A binder for this site on an Amycolatopsis acyl-CoA thioesterase must cover a chemically mixed surface: β-strands bearing both nonpolar and polar side chains, bordered by loops rich in proline, glycine and arginine. Polar groups buried there need partners to replace the water they lose. All structures and binding effects described here are inferred by computation, not observed.

Target sequence: MEAPALQAPIRPDSSLSRRDRYPLWHDVPTRYGDLDPLGHVNNVAITRLYEEARVLFEQTLRQRHAFRPARGMLVQLNVHYLGETRYPEPVQIGTGIKRLGRASYTLAQAMYQGGRCVGVSDATVAHVPADGPGPLPDDFRSALETALLR

Starting minibinder: GKSKMSSEEYEEVAEYILKELEKEIVLELRVKGEVDADKLLNKAENKVEDYFEENDDDDEEAMYEAIIIVLIKVFELIYKEESKKKKKKKSG

Predicted complex (target, then binder):
């Protein structure tokens, strides 16, 4: 399946929409205040929902693994809107590690609502501890390795 | 002793590495029709590290600054080259 020639550029890897690829899932509530005039969750709010799930993902890892709080700089965020997201039902967001580098990593996420994939996203994060850029610490890297995409 | 690399110098290292990565992006798009961004990002980090090792430069702060610059700009390169390919495919 090809994207229309006038739309920019990047179709997501279709396998990223598969529910069984994701090791961790979090429910995130939708909010009435995030609706556009047509009654759907607006695109900015969709990005916030993905971000919230990334925070919850990290919190789950910290509950399971001892590591210092990770600080990172978001280098790139790709968001693909595959279906409409509605209020008041929550979304379910799966998160997994798509890539591990020396000083950065990429998370992939899939957003579901009512059993349907409504979007996918990936986010590349550079590790920047309080004293400047540096490698992923071994304990943090080990935690991320427990949550690789399947 | 080893001298610390100035900010201008690690920016120049990053630019050199980006030129090498651009060549690889163009080749991969020609041969495979798409770029494996994950592998390219890891390769980008490795190329910067190799550069510092080859020059016997153990200024880790400068190395990671160069890595950050490369990571930020490599996505721009990928997007740029993919856009060129799609325009050519559309016109052909």
């Amino acid at each position: 399946m090809e994207a229309p020639a006038l739309q920019a550029p990047i179709r997501p890897d279709s396998s990223l929409s598969r529910r069984d690829r994701y090791p961790l899932w979090h429910d995130v509530p939708t909010r009435y205040g995030d609706l556009d005039p047509l009654g759907h969750v607006n695109n900015v709010a969709i990005t916030r929902l993905y971000e919230e799930a990334r925070v919850l993902f990290e919190q789950t890892l910290r509950q399971r693994h001892a590591f210092r709080p990770a600080r990172g700089m978001l280098v790139q965020l790709n968001v693909h809107y595959l279906g409409e997201t509605r209020y008041p039902e929550p979304v379910q967001i799966g998160t997994g590690i798509k890539r591990l580098g020396r000083a950065s990593y990429t998370l992939a996420q899939a957003m579901y609502q009512g059993g349907r994939c409504v979007g996918v996203s990936d986010a590349t994060v550079a590790h920047v501890p309080a004293d400047g850029p540096g490698p992923l610490p071994d304990d943090f890297r080990s935690a991320l390795e427990t949550a690789l995409l399947r | 002793g080893k001298s610390k690399m100035s900010s201008e110098e690690y920016e120049e290292v990053a630019e050199y590495i980006l030129k090498e990565l651009e060549k690889e992006i163009v080749l991969e798009l020609r041969v495979k029709g798409e770029v494996d961004a994950d592998k390219l990002l890891n390769k980008a980090e490795n190329k910067v590290e190799d550069y510092f090792e080859e020059n016997d430069d153990d200024d880790e702060e400068a190395m990671y600054e160069a890595i950050i610059i490369v990571l930020i700009k490599v996505f721009e390169l990928i997007y740029k080259e993919e856009s060129k390919k799609k325009k050519k495919k559309k016109s052909g």

The binder engages through helices 2 and 3. Each step mutates the incumbent, the best design so far, and is compared with it.

Step 1 tests S3K/I72M. Binder S3 lies in a loop without steady target contact, while I72, on helix 3, grazes target M73 and V75. The pair is predicted to be neutral and is not kept. M72 packs against both residues and binder I68 reaches target A126, but binder N42 loses its hydrogen bond to the target L100 backbone. These changes may offset each other.

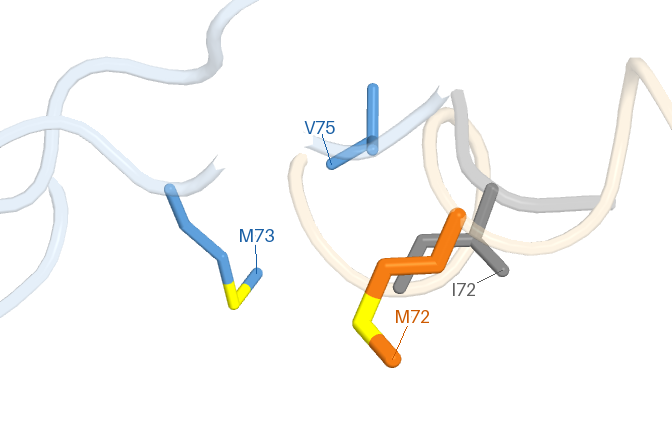
I72M beside target M73 and V75, with the old side chain gray, the new one orange and target residues blue. Only one of the repeated predictions is pictured each time, with dashes for its possible hydrogen bonds; only those that persist from model to model count as bonds in the text.

Step 2, L41F/E49Q, alters helix 2, where L41 rests on target R99 and E49 forms a salt bridge with target R102. The predicted effect is strongly negative. No reliable binding mode emerges, so neither ring bulk nor lost charge can be singled out.

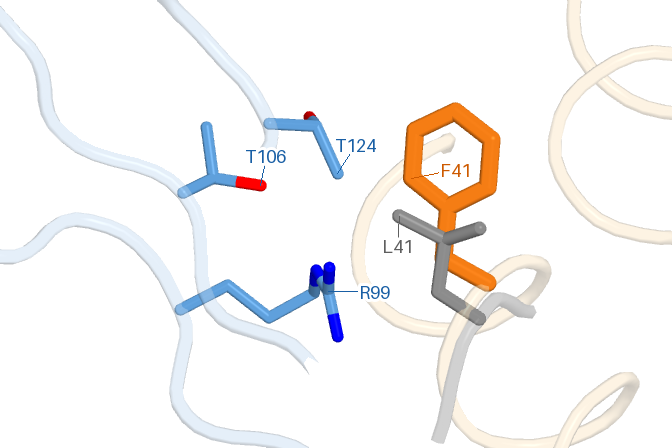
L41F with target R99, T106 and T124.

In step 3, N42E/L71Q replaces an asparagine hydrogen-bonded to target R99 and the L100 backbone, and a helix 3 leucine lightly touching target V75 and S104. This is predicted to weaken binding greatly, leaving placement uncertain. Glutamate lacks asparagine's hydrogen-bond donor, and glutamine may be poorly satisfied beside valine; either could contribute.

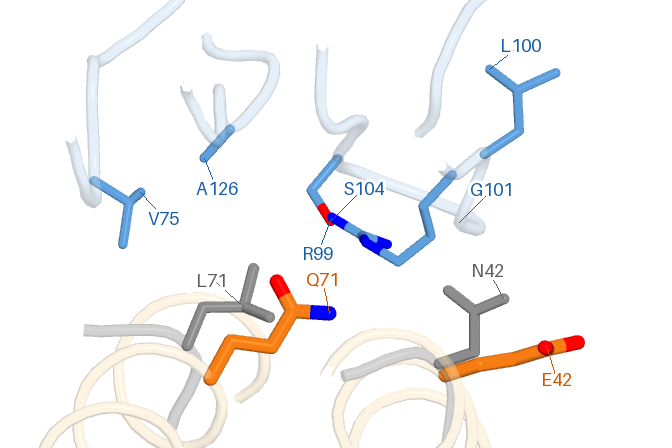
N42E/L71Q overlaid on the incumbent's pose, near target V75, R99, L100 and S104.

Step 4 introduces L41I/E49R, again at the contacts with target R99 and R102. It is predicted to be highly deleterious, and the complex cannot be modelled with confidence. R49 might repel target R102, but β-branched isoleucine could also fit the helix poorly.

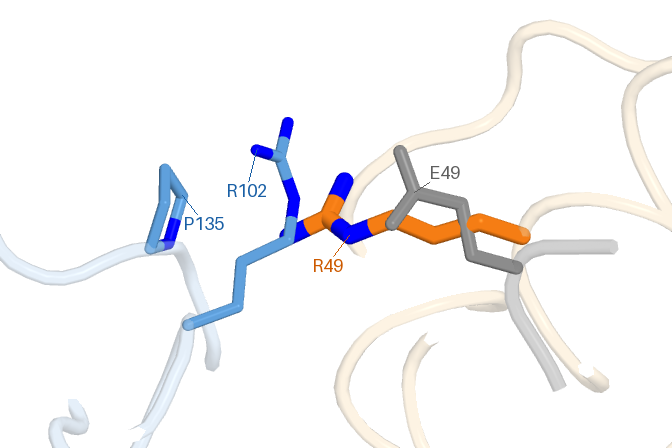
E49R overlaid on the incumbent's pose, with target R102 and P135.

Step 5 is I68M/L71M. Binder I68 lies against target M73 and P133, and L71 skims target V75 and S104. The predicted effect is neutral, so the incumbent stands. M68 preserves the packing, and M71 additionally brushes target R99 and T124. Flexible methionine apparently fills much the same nonpolar space.

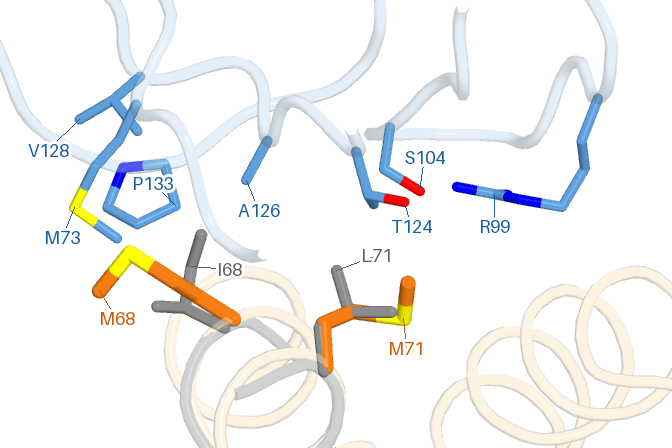
I68M/L71M among target M73, R99, S104, T124 and P133.

Step 6 combines E45L/F75L. On helix 2, E45 hydrogen-bonds to the backbone of target R102, A103 and S104, and to the S104 side chain. On helix 3, F75 covers target V75, Q76 and T124. Binding is predicted to weaken sharply, with no dependable pose. Leucine cannot reproduce the glutamate's hydrogen bonds, a plausible cause, although F75L is untested alone.

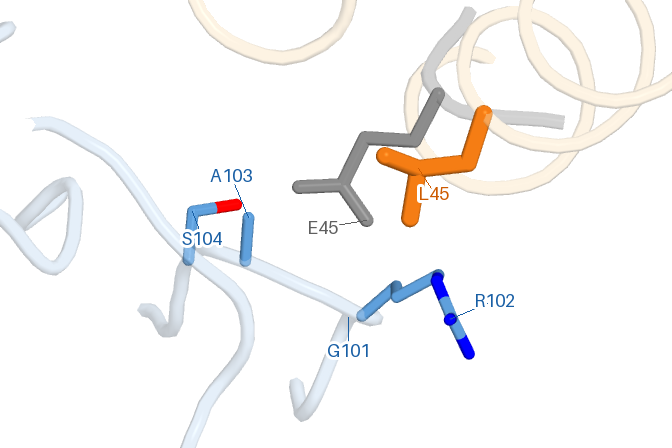
E45L overlaid on the incumbent's pose, at target G101, R102, A103 and S104.

Step 7, E61K/K86E, reverses the charges of helix 3 residues that have no steady target contact. The predicted effect is positive, and the variant becomes the incumbent. K61 just reaches target D131, E86 stays unengaged, and binder Y79 loses its packing on target P9. Lysine may suit the nearby aspartate better than glutamate does, but such sparse contacts do not establish which mutation helps.

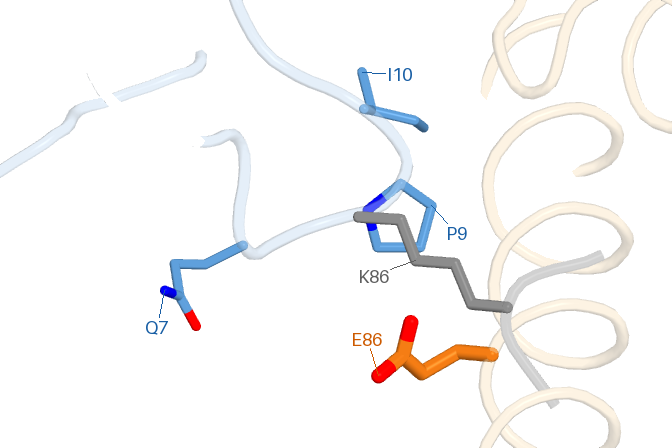
K86E with target Q7, P9 and I10.

In step 8, E34D/E49G shortens a loop residue without steady target contact and removes the salt bridge to target R102. The change is predicted to be neutral and is not adopted. D34 remains unengaged, G49 scarcely meets target R102, and binder F75 loses its packing on target V75. The salt bridge thus looks dispensable, which raises suspicion of the position 41 mutations in steps 2 and 4 without clearing E49Q or E49R.

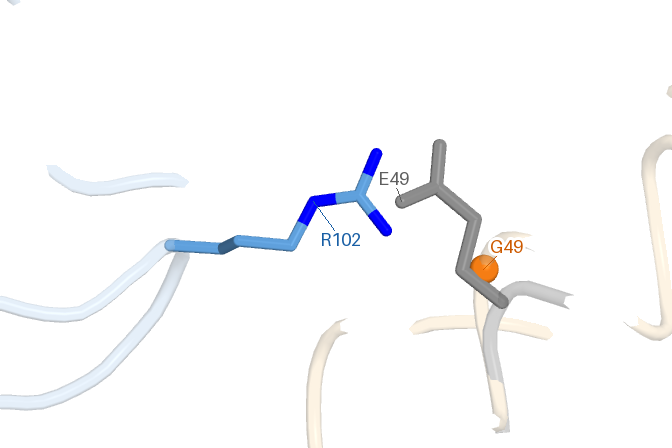
E49G opposite target R102.

Step 9 applies L41N/F75Q to the leucine on target R99 and the phenylalanine over target Q76 and T124. It is predicted to strengthen binding, and both mutations join the incumbent. The pose shifts: N41 retains the contact with target R99 and hydrogen-bonds to target Q76, while Q75 packs on Q76 and bonds to target N78 and the L77 backbone. The binder L71 backbone also bonds to target Q76, although binder N42 releases the target L100 backbone. Amides, which both donate and accept hydrogen bonds, plausibly complement this polar stretch of strand, but the credit belongs to the pair.

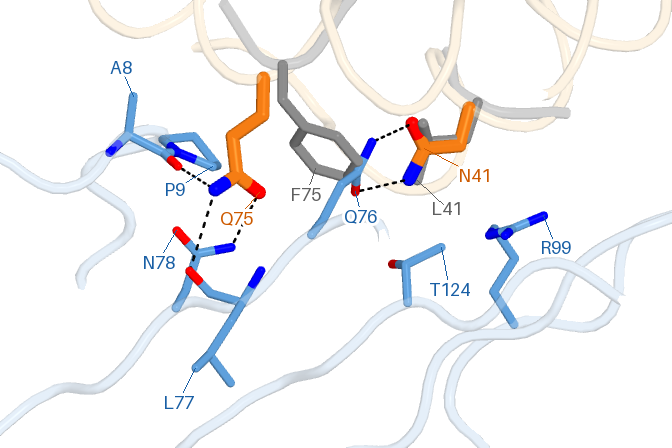
L41N/F75Q around target Q76, L77, N78 and R99.

Step 10 examines E65T/Q75L. On helix 3, E65 leans on target P133, and Q75 bonds to target L77 and N78. The predicted effect is severely negative, with no credible docking. Leucine would leave those polar partners unmet, though the shorter, β-branched threonine may also disturb the helix or its packing.

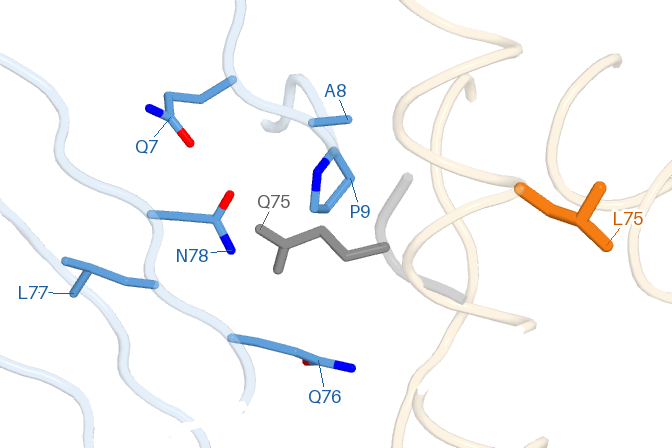
Q75L overlaid on the incumbent's pose, by target Q76, L77 and N78.

Step 11 makes L71D/E82Q on helix 3. L71 bonds to target Q76 through its backbone, and E82 grazes target A8 and P9. The pair is predicted to be deleterious and is discarded. In a shifted pose, D71 forms a salt bridge with target R99 and a hydrogen bond with S104, while Q82 brushes target D13. Binder N42, E45 and N46 gain polar contacts with target R102, but binder D38 loses its hold on target K98 and R99. The new bonds may not repay that loss and the cost of dehydrating aspartate.

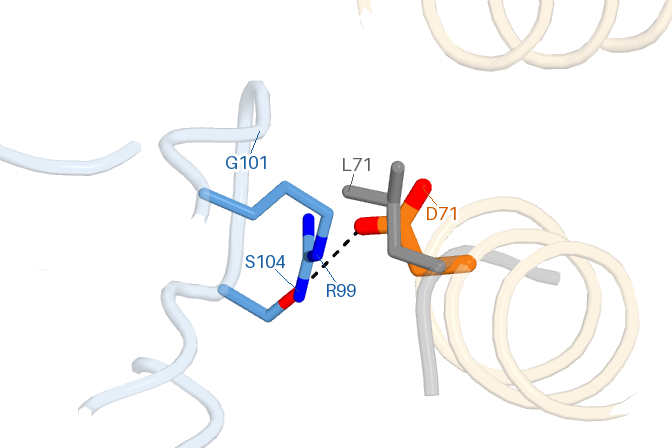
L71D with target R99, G101 and S104, the old binder superposed on the new pose.

Step 12, N42W/L71H, changes the asparagine bonded to target R99 and the leucine whose backbone meets target Q76. It is predicted to weaken binding substantially, and no convincing complex forms in the model. Either ring could crowd the interface, and histidine again puts a polar side chain at binder position 71.

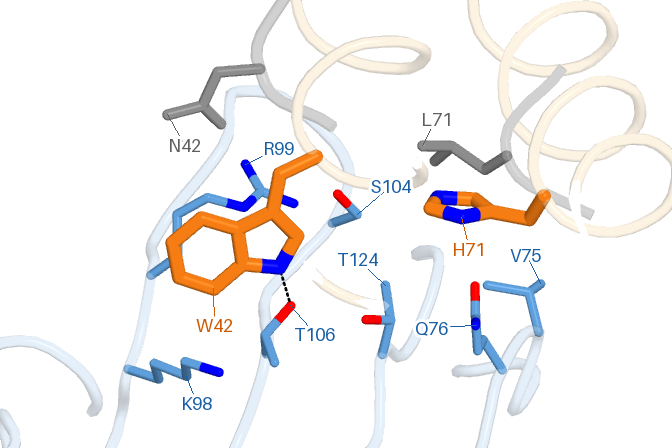
N42W/L71H near target V75, Q76, K98 and R99.

Step 13 tests Q75E/Y79R. Binder Q75 bonds to target L77 and N78, whereas Y79, one helical turn along, now has no steady contact. The predicted effect is neutral, leaving the incumbent in place. E75 keeps the bond to target N78 and adds a salt bridge with target R11. R79 bonds to target N78 and the L77 backbone but also approaches R11, where like-charge repulsion may cancel any gain.

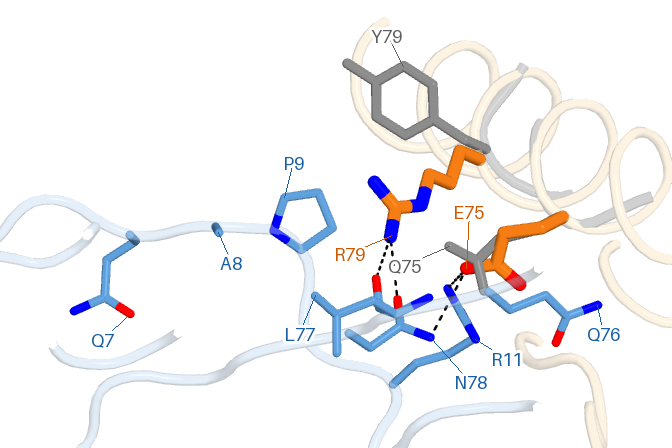
Q75E/Y79R with target R11, Q76, L77 and N78.

In step 14, the mutations are Y64K/Y79F. Y64, on helix 3, hydrogen-bonds to target R102 and packs against target A103, P133, G134 and P135; Y79 is unengaged. The variant is predicted to be strongly deleterious and cannot be placed reliably. Lysine would remove a flat ring from the proline-rich loop and bring positive charge near target R102, making Y64K the likelier cause.

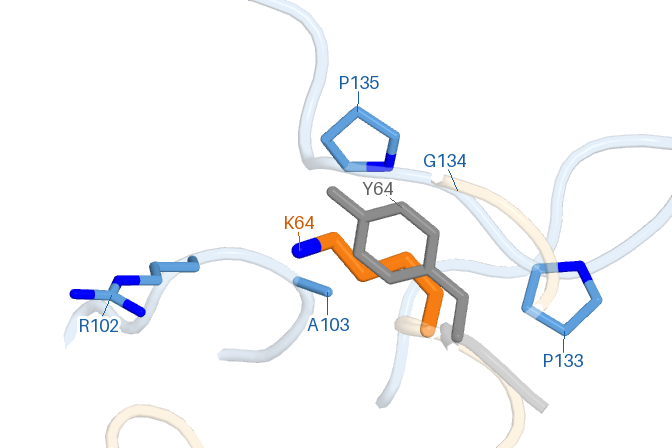
Y64K against target R102, A103, P133, G134 and P135.

Step 15 pairs Q75V/Y79R, replacing the glutamine bonded to target L77 and N78 and the free tyrosine. This is predicted to be neutral and is not retained. V75 only packs on target Q76, while R79 takes over the bonds to target N78 and the L77 backbone. The strand can apparently be satisfied from either binder position, a substitute missing in step 10.

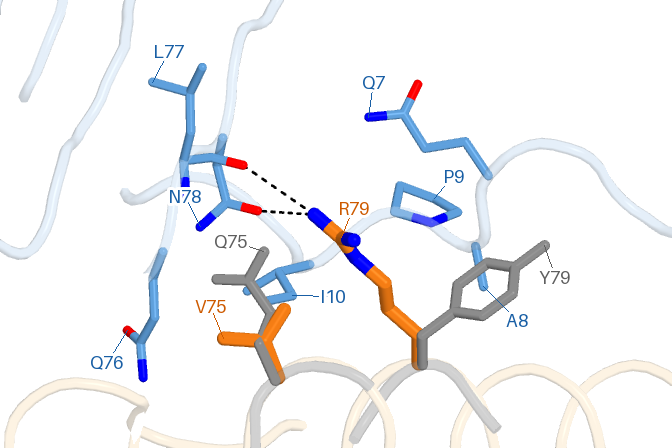
Q75V/Y79R alongside target Q76, L77 and N78.

Step 16, I78V/Y79F, trims helix 3 residues lacking steady target contacts. Predicted binding is essentially unchanged, and so is the incumbent. Binder V78 and E82 pack on target I10, and F79 skims target L6 and P9; these peripheral contacts seem to add little. Tolerance of Y79F here further implicates Y64K in step 14.

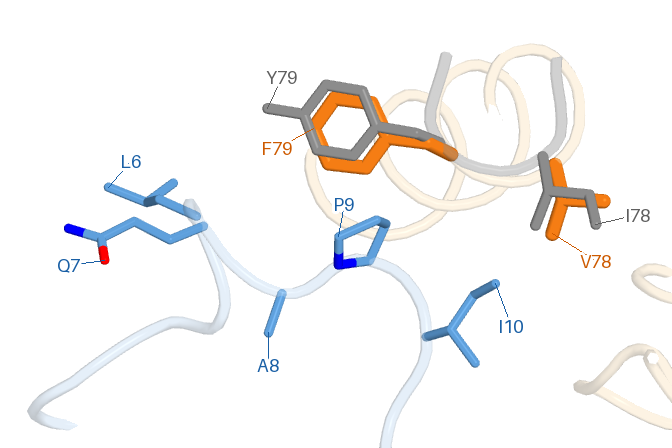
I78V/Y79F near target L6, P9 and I10.

Step 17 introduces E45Q/Y64V. Binder E45 bonds to the target backbone from R102 to S104, and Y64 spans target R102 and the P133–P135 loop. The predicted effect is strongly negative, with no trustworthy pose. Glutamine is a weaker acceptor for backbone NH groups than a carboxylate, and valine lacks tyrosine's ring and hydroxyl. Either loss might suffice.

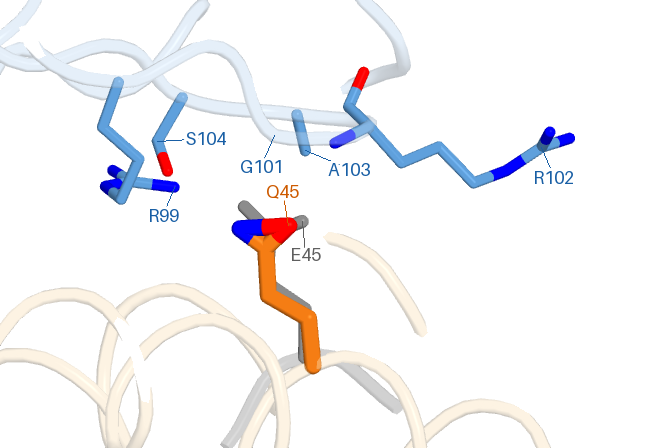
E45Q overlaid on the incumbent's pose, with target G101, R102, A103 and S104.

The best design is the step 9 incumbent, carrying L41N/E61K/F75Q/K86E. It is predicted to bind more strongly than the start, through a confidently modelled interface in which binder K61 bonds to the target D131 backbone and binder D36 pairs with target R11.

Final sequence: GKSKMSSEEYEEVAEYILKELEKEIVLELRVKGEVDADKLNNKAENKVEDYFEENDDDDEKAMYEAIIIVLIKVQELIYKEESKKEKKKKSG

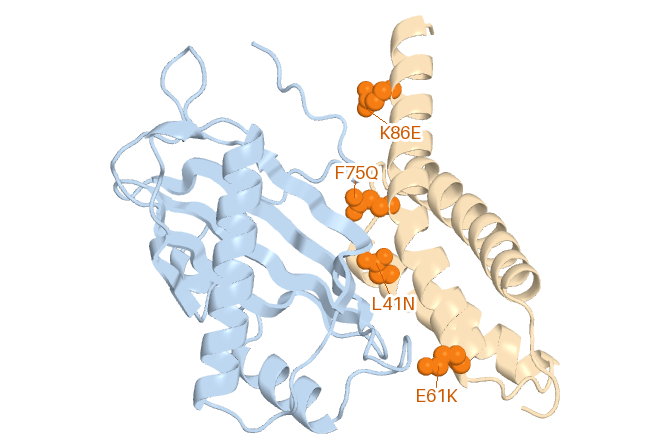
The final complex, with the target pale blue, the binder pale orange and side chains that differ from the start as orange spheres.

The predictions favor a carboxylate at binder position 45 for the target R102–S104 backbone, and tyrosine at 64 against the target's proline-rich loop. They favor small amides at binder 41 and 42 near target Q76 and R99, and an acid at 38 beside target K98. Target L77 and N78 appear to want hydrogen-bond partners, supplied by glutamine at binder 75 or arginine at 79. Nonpolar side chains suit binder 68, 71 and 72, where methionine is tolerated. Lysine at 61 is favored together with glutamate at 86, while the salt bridge from 49 seems optional.

The models argue against replacing binder E45 or Y64, polar side chains at 71, rings at 41 or 42, and leucine at 75. Because every step couples mutations, these assignments remain inferences, and added contacts alone do not reliably improve predicted binding.